# Antibody Fv variants against the bacterial type III effector protein HopJ

Target, HopJ: MTQELLKQLQSGTAKFADVIAFIDARYHHTPTAFSNGQQHNAATENQGSAKVFSFAQLNNLDRSQTLSLFAEHYAAVLATPEATDHQNIRQFMQHGWDGIRIKFEGSALTAK

Starting Fv: VH: QITLKESGPTLVKPTQTLTLTCTFSGFSLSDGSLGVSWIRQPPGKALEWLASISFNTPNDNNPSLKSRLTVTKDTSKNQVVLTMTNMDPVDTATYYCARQHLPTLFIRGFDIWGQGTLVTVSS VL: DIQMTQSPSSLSTSVGDRVTITCRASQDILNNLAWYQQKPGKAPKLLIYAADKLQSGVASRFSGSGSGTDFTFTISSLQPEDVATYFCQQSWSDSYTFGQGTKLEIK

Residues are numbered sequentially along each chain, with antibody positions marked VH or VL. The effects described here were not measured: both the structures and the outcomes, judged at the binding interface, were computational predictions.

The site was a largely helical surface with adjoining loops. In the starting model, VH residues 55–58 of CDR-H2 lay against target Pro81, Glu82, Met93 and Gln94, and VH Asp60 formed a salt bridge with target Arg63. CDR-H3 met target Leu9, Gln10, Ser64 and Ser68. CDR-L1 ran along the target's N-terminal helix from Gln3 to Gln10, while CDR-L3 contacted target Leu6, Asp62, Ser64 and Gln65. Each variant was compared with the baseline, the best design up to that point, beginning with this Fv.

(1) VH Leu102Trp was predicted to be tolerated, and the baseline was unchanged. This CDR-H3 leucine only grazed target Leu78, and the larger indole made similarly marginal contact with target Tyr74 and Leu78. The added bulk apparently found room without gaining useful packing.

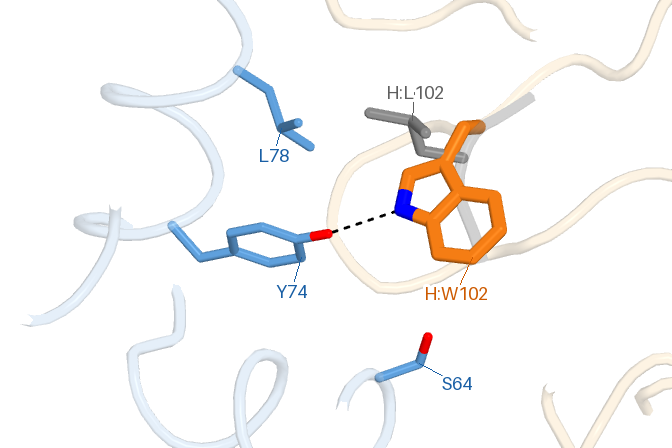
VH Leu102Trp is shown with target Ser64, Tyr74 and Leu78, with the old side chain in gray, the new one in orange and target residues in blue. Only one of the repeated predictions is pictured each time, with dashes for its possible hydrogen bonds; the description keeps to bonds found in a majority of the models.

(2) The combination of VH Pro103Ile, VH Leu105Tyr and VL Asp94Arg was predicted to be severely damaging and was discarded. In the baseline, VH Pro103 rested on target Ser64, VH Leu105 on target Leu9, Gln10 and Ser68, and VL Asp94 hydrogen-bonded to target Asp62 and Ser64. The variant could not be placed reliably on the target, so its contacts were unknown. Removing a proline can loosen a loop, and reversing a charge alters local electrostatics, but no single mutation could be blamed.

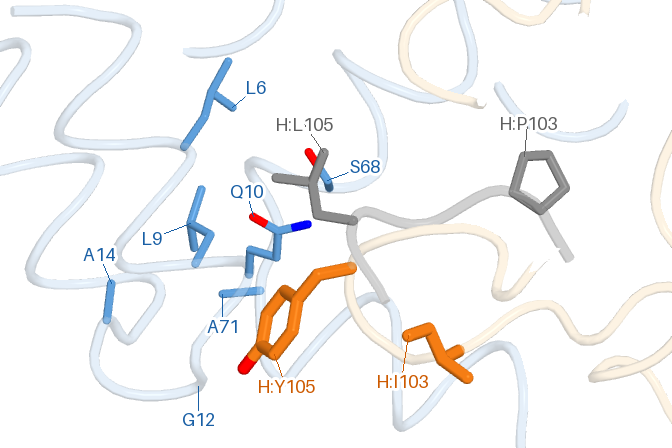
VH Leu105Tyr and Pro103Ile are shown with target residues including Leu9, Gln10, Ser68 and Ala71.

(3) VL Asp94Glu was predicted to be neutral and was not retained. Like aspartate, glutamate made a backbone hydrogen bond to target Asp62 and kept a negative charge near that acidic residue. It also packed against target Asp62 and Ser64 and bonded to the Ser64 backbone, while VH Leu105 lost contact with target Leu9. Either length of acidic side chain seemed to fit.

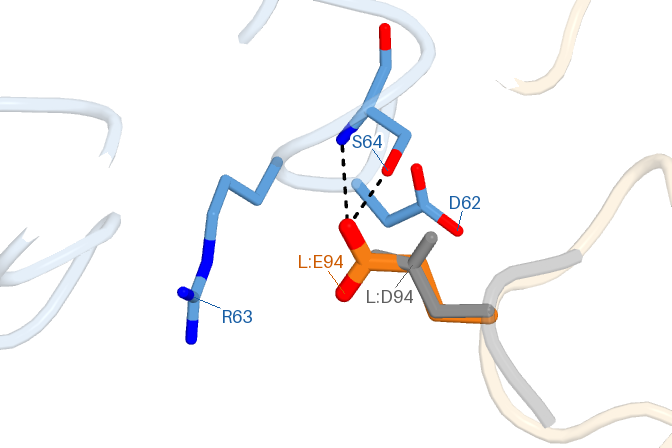
VL Asp94Glu is shown with target Asp62, Arg63 and Ser64.

(4) In CDR-H1, VH Gly32Ser was predicted to be tolerated, leaving the baseline in place. Glycine had brushed target Leu78 and Pro81, whereas serine hydrogen-bonded to the Leu78 backbone. The new bond brought no clear gain, perhaps because a polar group must give up bonds to water to make one.

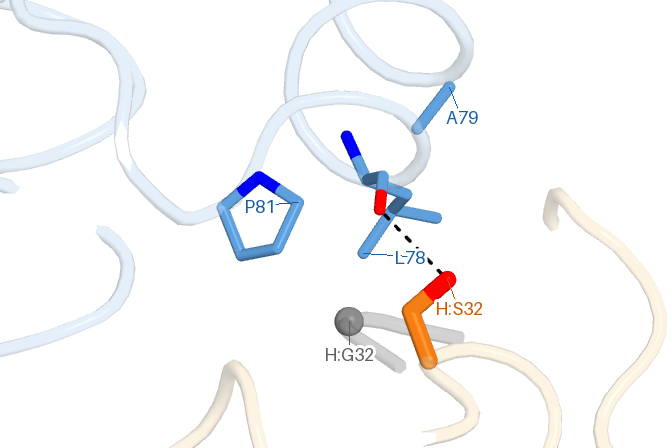
VH Gly32Ser is shown with target Leu78, Ala79 and Pro81.

(5) On its own, VH Leu105Tyr was predicted to be tolerated but was not carried forward. Leucine's packing against target Leu9, Gln10 and Ser68 gave way to contact with target Gly12 and a hydrogen bond to the backbone of target Glu72. VH Phe106 also lost contact with target Gln10. Gains and losses appeared to balance, so the tyrosine alone did not account for variant 2.

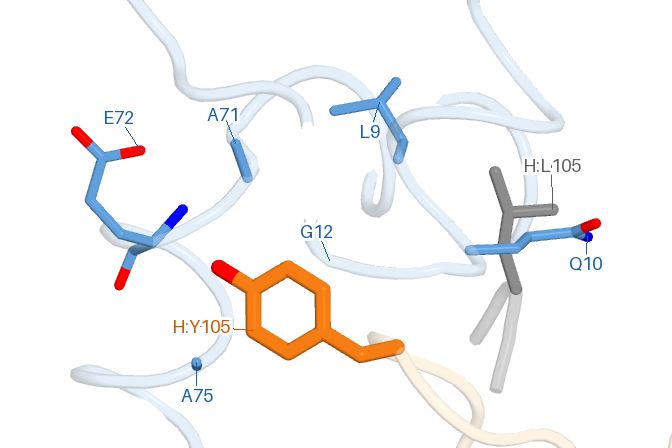
VH Leu105Tyr is shown with target Leu9, Gln10, Gly12 and Glu72, with the old binder superimposed on the new pose.

(6) VH Asn56Phe was predicted to be advantageous and became the baseline. Asparagine had packed only against target Met93, but the phenyl ring also reached target Val77, Leu78 and Pro81. These nonpolar residues formed a patch that probably suited a large hydrophobic ring better than a small amide. The gain came despite VH Leu105 losing contact with target Leu9.

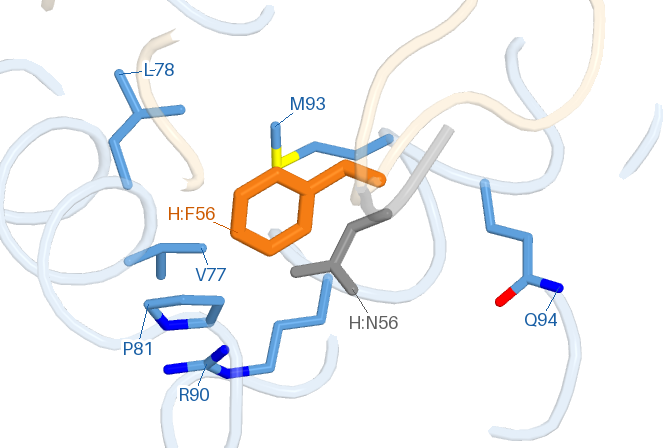
VH Asn56Phe is shown with target Val77, Leu78, Pro81, Arg90, Met93 and Gln94.

(7) VH Gly109Ile, in CDR-H3, was predicted to be advantageous and was added to the baseline. Neither residue made a persistent contact with the target, but VH Leu105 gained packing against target Ala71, Tyr74 and Ala75. The effect was therefore likely indirect: replacing flexible glycine with a β-branched residue may have steadied or repositioned the loop.

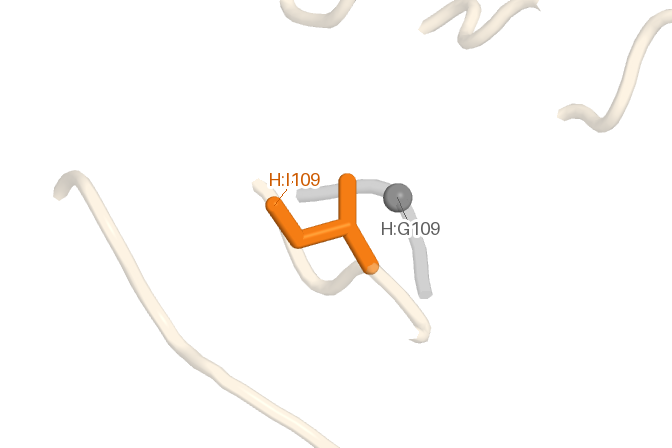
VH Gly109Ile is shown, with no target residue near enough to be drawn.

(8) VL Asp94Asn was predicted to be damaging, so aspartate stayed. The amide preserved the hydrogen bonds to target Asp62 and Ser64 and removed the like-charge pairing with Asp62, so the contacts did not explain the loss. Since glutamate had been tolerated, the negative charge itself may have been useful, possibly through longer-range attraction to target Arg63.

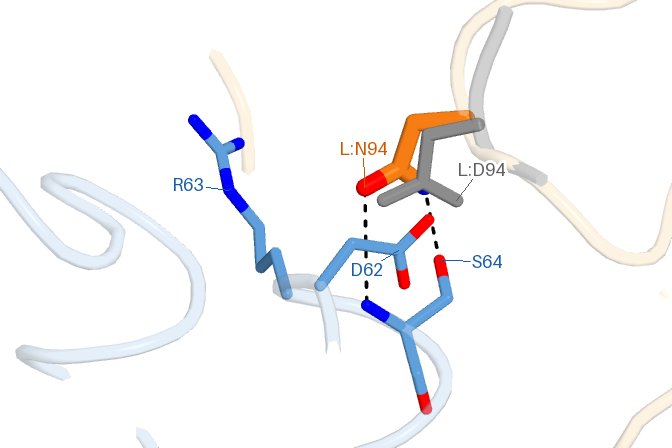
VL Asp94Asn is shown with target Asp62, Arg63 and Ser64.

(9) The CDR-L3 mutation VL Trp92Asn was predicted to be damaging and was dropped. Tryptophan had lain against target Leu6 and Gln65 and made a backbone hydrogen bond to Gln65. Asparagine lost these interactions and only skimmed target Asp62 and Gln65. It was probably too small and polar to replace the broad face of the indole.

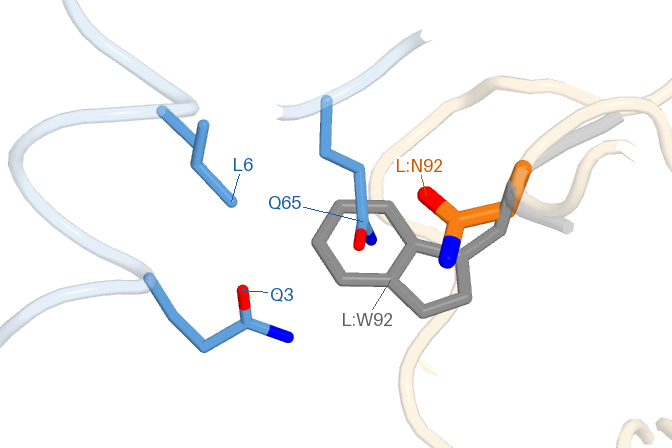
VL Trp92Asn is shown with target Gln3, Leu6 and Gln65.

(10) VH Phe56Thr was predicted to be damaging, and the baseline kept phenylalanine. Threonine still touched target Pro81 and Met93 and added a backbone hydrogen bond to target Gln94, but it no longer packed against target Val77 or Leu78. Neighboring VH Thr57 also lost its bond to the backbone of target Met93. As in variant 6, covering the whole hydrophobic patch appeared to matter.

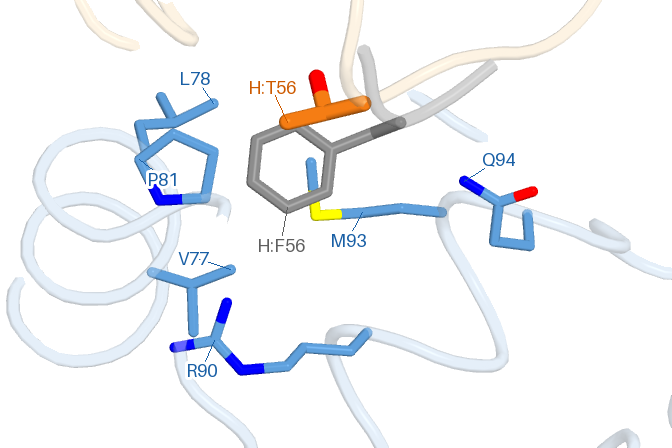
VH Phe56Thr is shown with target Val77, Leu78, Pro81, Arg90, Met93 and Gln94.

(11) For VL Asn31Leu, the predicted effect was neutral, and the baseline stood. Asparagine's hydrogen bond to target Gln10 was reduced to a glancing contact, while VL Leu30 gained packing against the same glutamine. Either that packing compensated or the bond had contributed little.

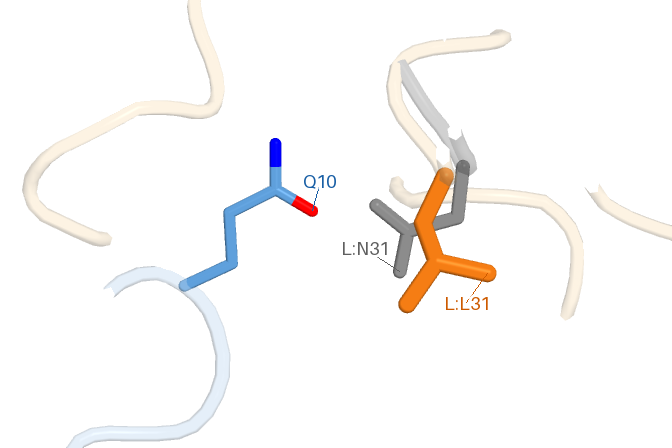
VL Asn31Leu is shown with target Gln10.

(12) Together, VH Ser33Val, VL Asn32His and VL Tyr96Met were predicted to be advantageous, and all three entered the baseline. Their own contacts changed little: VH residue 33 still grazed target Leu78, histidine maintained the hydrogen bond to target Gln10, and VL residue 96 had no lasting target contact in either form. Elsewhere, framework residue VH Lys66 gained a salt bridge with target Asp98, and VH Leu105 lost contact with target Ala71. A small shift in how the Fv sat was plausible, but the benefit could not be assigned to any one mutation.

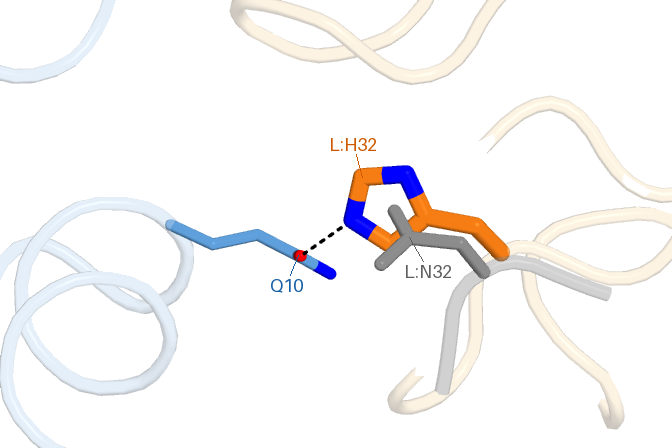
VL Asn32His is shown with target Gln10.

(13) VH Asn59Glu was predicted to be tolerated and did not replace the baseline. Asparagine lay at the fringe of target Arg63 and Gln94, and glutamate kept only faint contact with Arg63. Although the charges were complementary, no salt bridge formed, which may explain the lack of gain.

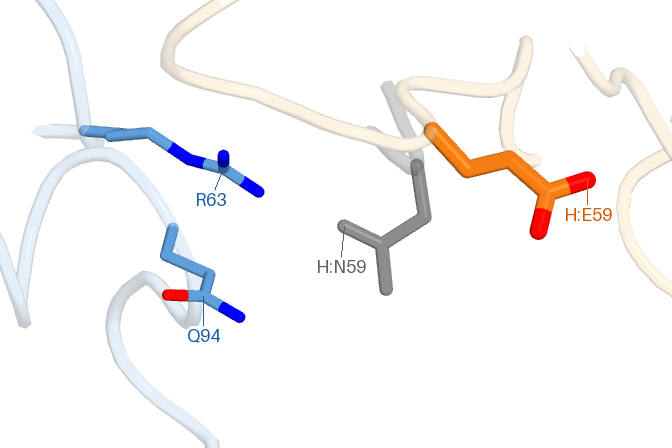
VH Asn59Glu is shown with target Arg63 and Gln94.

(14) The variant combining VL Asn31Ser, His32Lys and Trp92Ser was predicted to be damaging and was set aside. VL residues 31 and 32 both lost their hydrogen bonds to target Gln10, although lysine packed against it. VL Ser92 kept the backbone bond to target Gln65 but lost the indole's packing against target Gln3, Leu6 and Gln65. New contacts of VH Phe106 with target Leu9 and VL Leu30 with target Gln10 did not compensate. Variant 9 made the loss of tryptophan a likely contributor, though the three effects were not separated here.

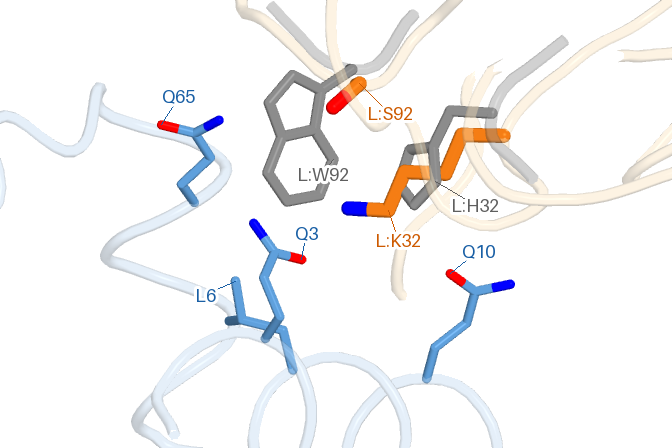
VL Trp92Ser and His32Lys are shown with target Gln3, Leu6, Gln10 and Gln65.

The best design overall was variant 12, which carried VH Ser33Val, Asn56Phe and Gly109Ile together with VL Asn32His and Tyr96Met. It was predicted to be far better than the starting Fv, and its interface was modelled with confidence.

Final Fv: VH: QITLKESGPTLVKPTQTLTLTCTFSGFSLSDGVLGVSWIRQPPGKALEWLASISFFTPNDNNPSLKSRLTVTKDTSKNQVVLTMTNMDPVDTATYYCARQHLPTLFIRIFDIWGQGTLVTVSS VL: DIQMTQSPSSLSTSVGDRVTITCRASQDILNHLAWYQQKPGKAPKLLIYAADKLQSGVASRFSGSGSGTDFTFTISSLQPEDVATYFCQQSWSDSMTFGQGTKLEIK

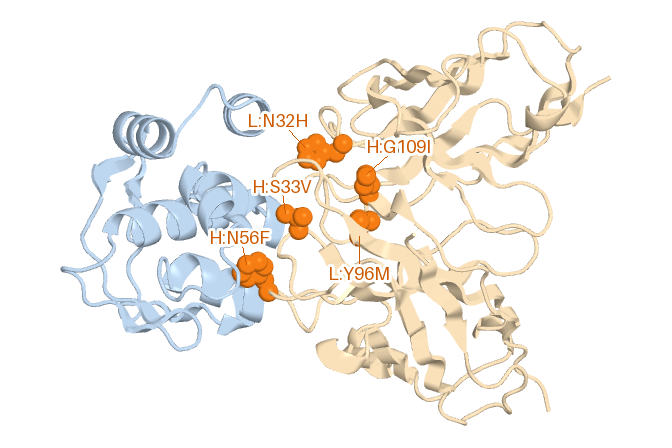
The whole final complex is shown with the target in pale blue, the Fv in pale orange and side chains that differ from the start as orange spheres.

Against HopJ, the predictions favored two large aromatic anchors: VH Phe56 on the patch formed by target Val77, Leu78, Pro81 and Met93, and VL Trp92 across target Gln3, Leu6 and Gln65. They also favored an acidic residue at VL 94, beside target residues 62–64, despite the nearby Asp62. Around these positions, the final model used hydrogen-bonding side chains at VL 31 and 32 for target Gln10, nonpolar packing by VH Leu105 on target Tyr74 and Ala75, and a salt bridge from VH Lys66 to target Asp98, although VL 31 also accepted leucine and VH 105 tyrosine. Isoleucine was preferred to glycine at VH 109, away from the target, while VH Val33, VL His32 and VL Met96 were supported only as a set.

The predictions argued against small polar residues at either anchor, against neutralizing VL Asp94 to asparagine, and most strongly against combining VL Arg94 with VH Ile103 and Tyr105. Extra bulk, a hydrogen bond or a charge at the lightly engaged positions VH 102, 32 and 59, respectively, offered no predicted advantage.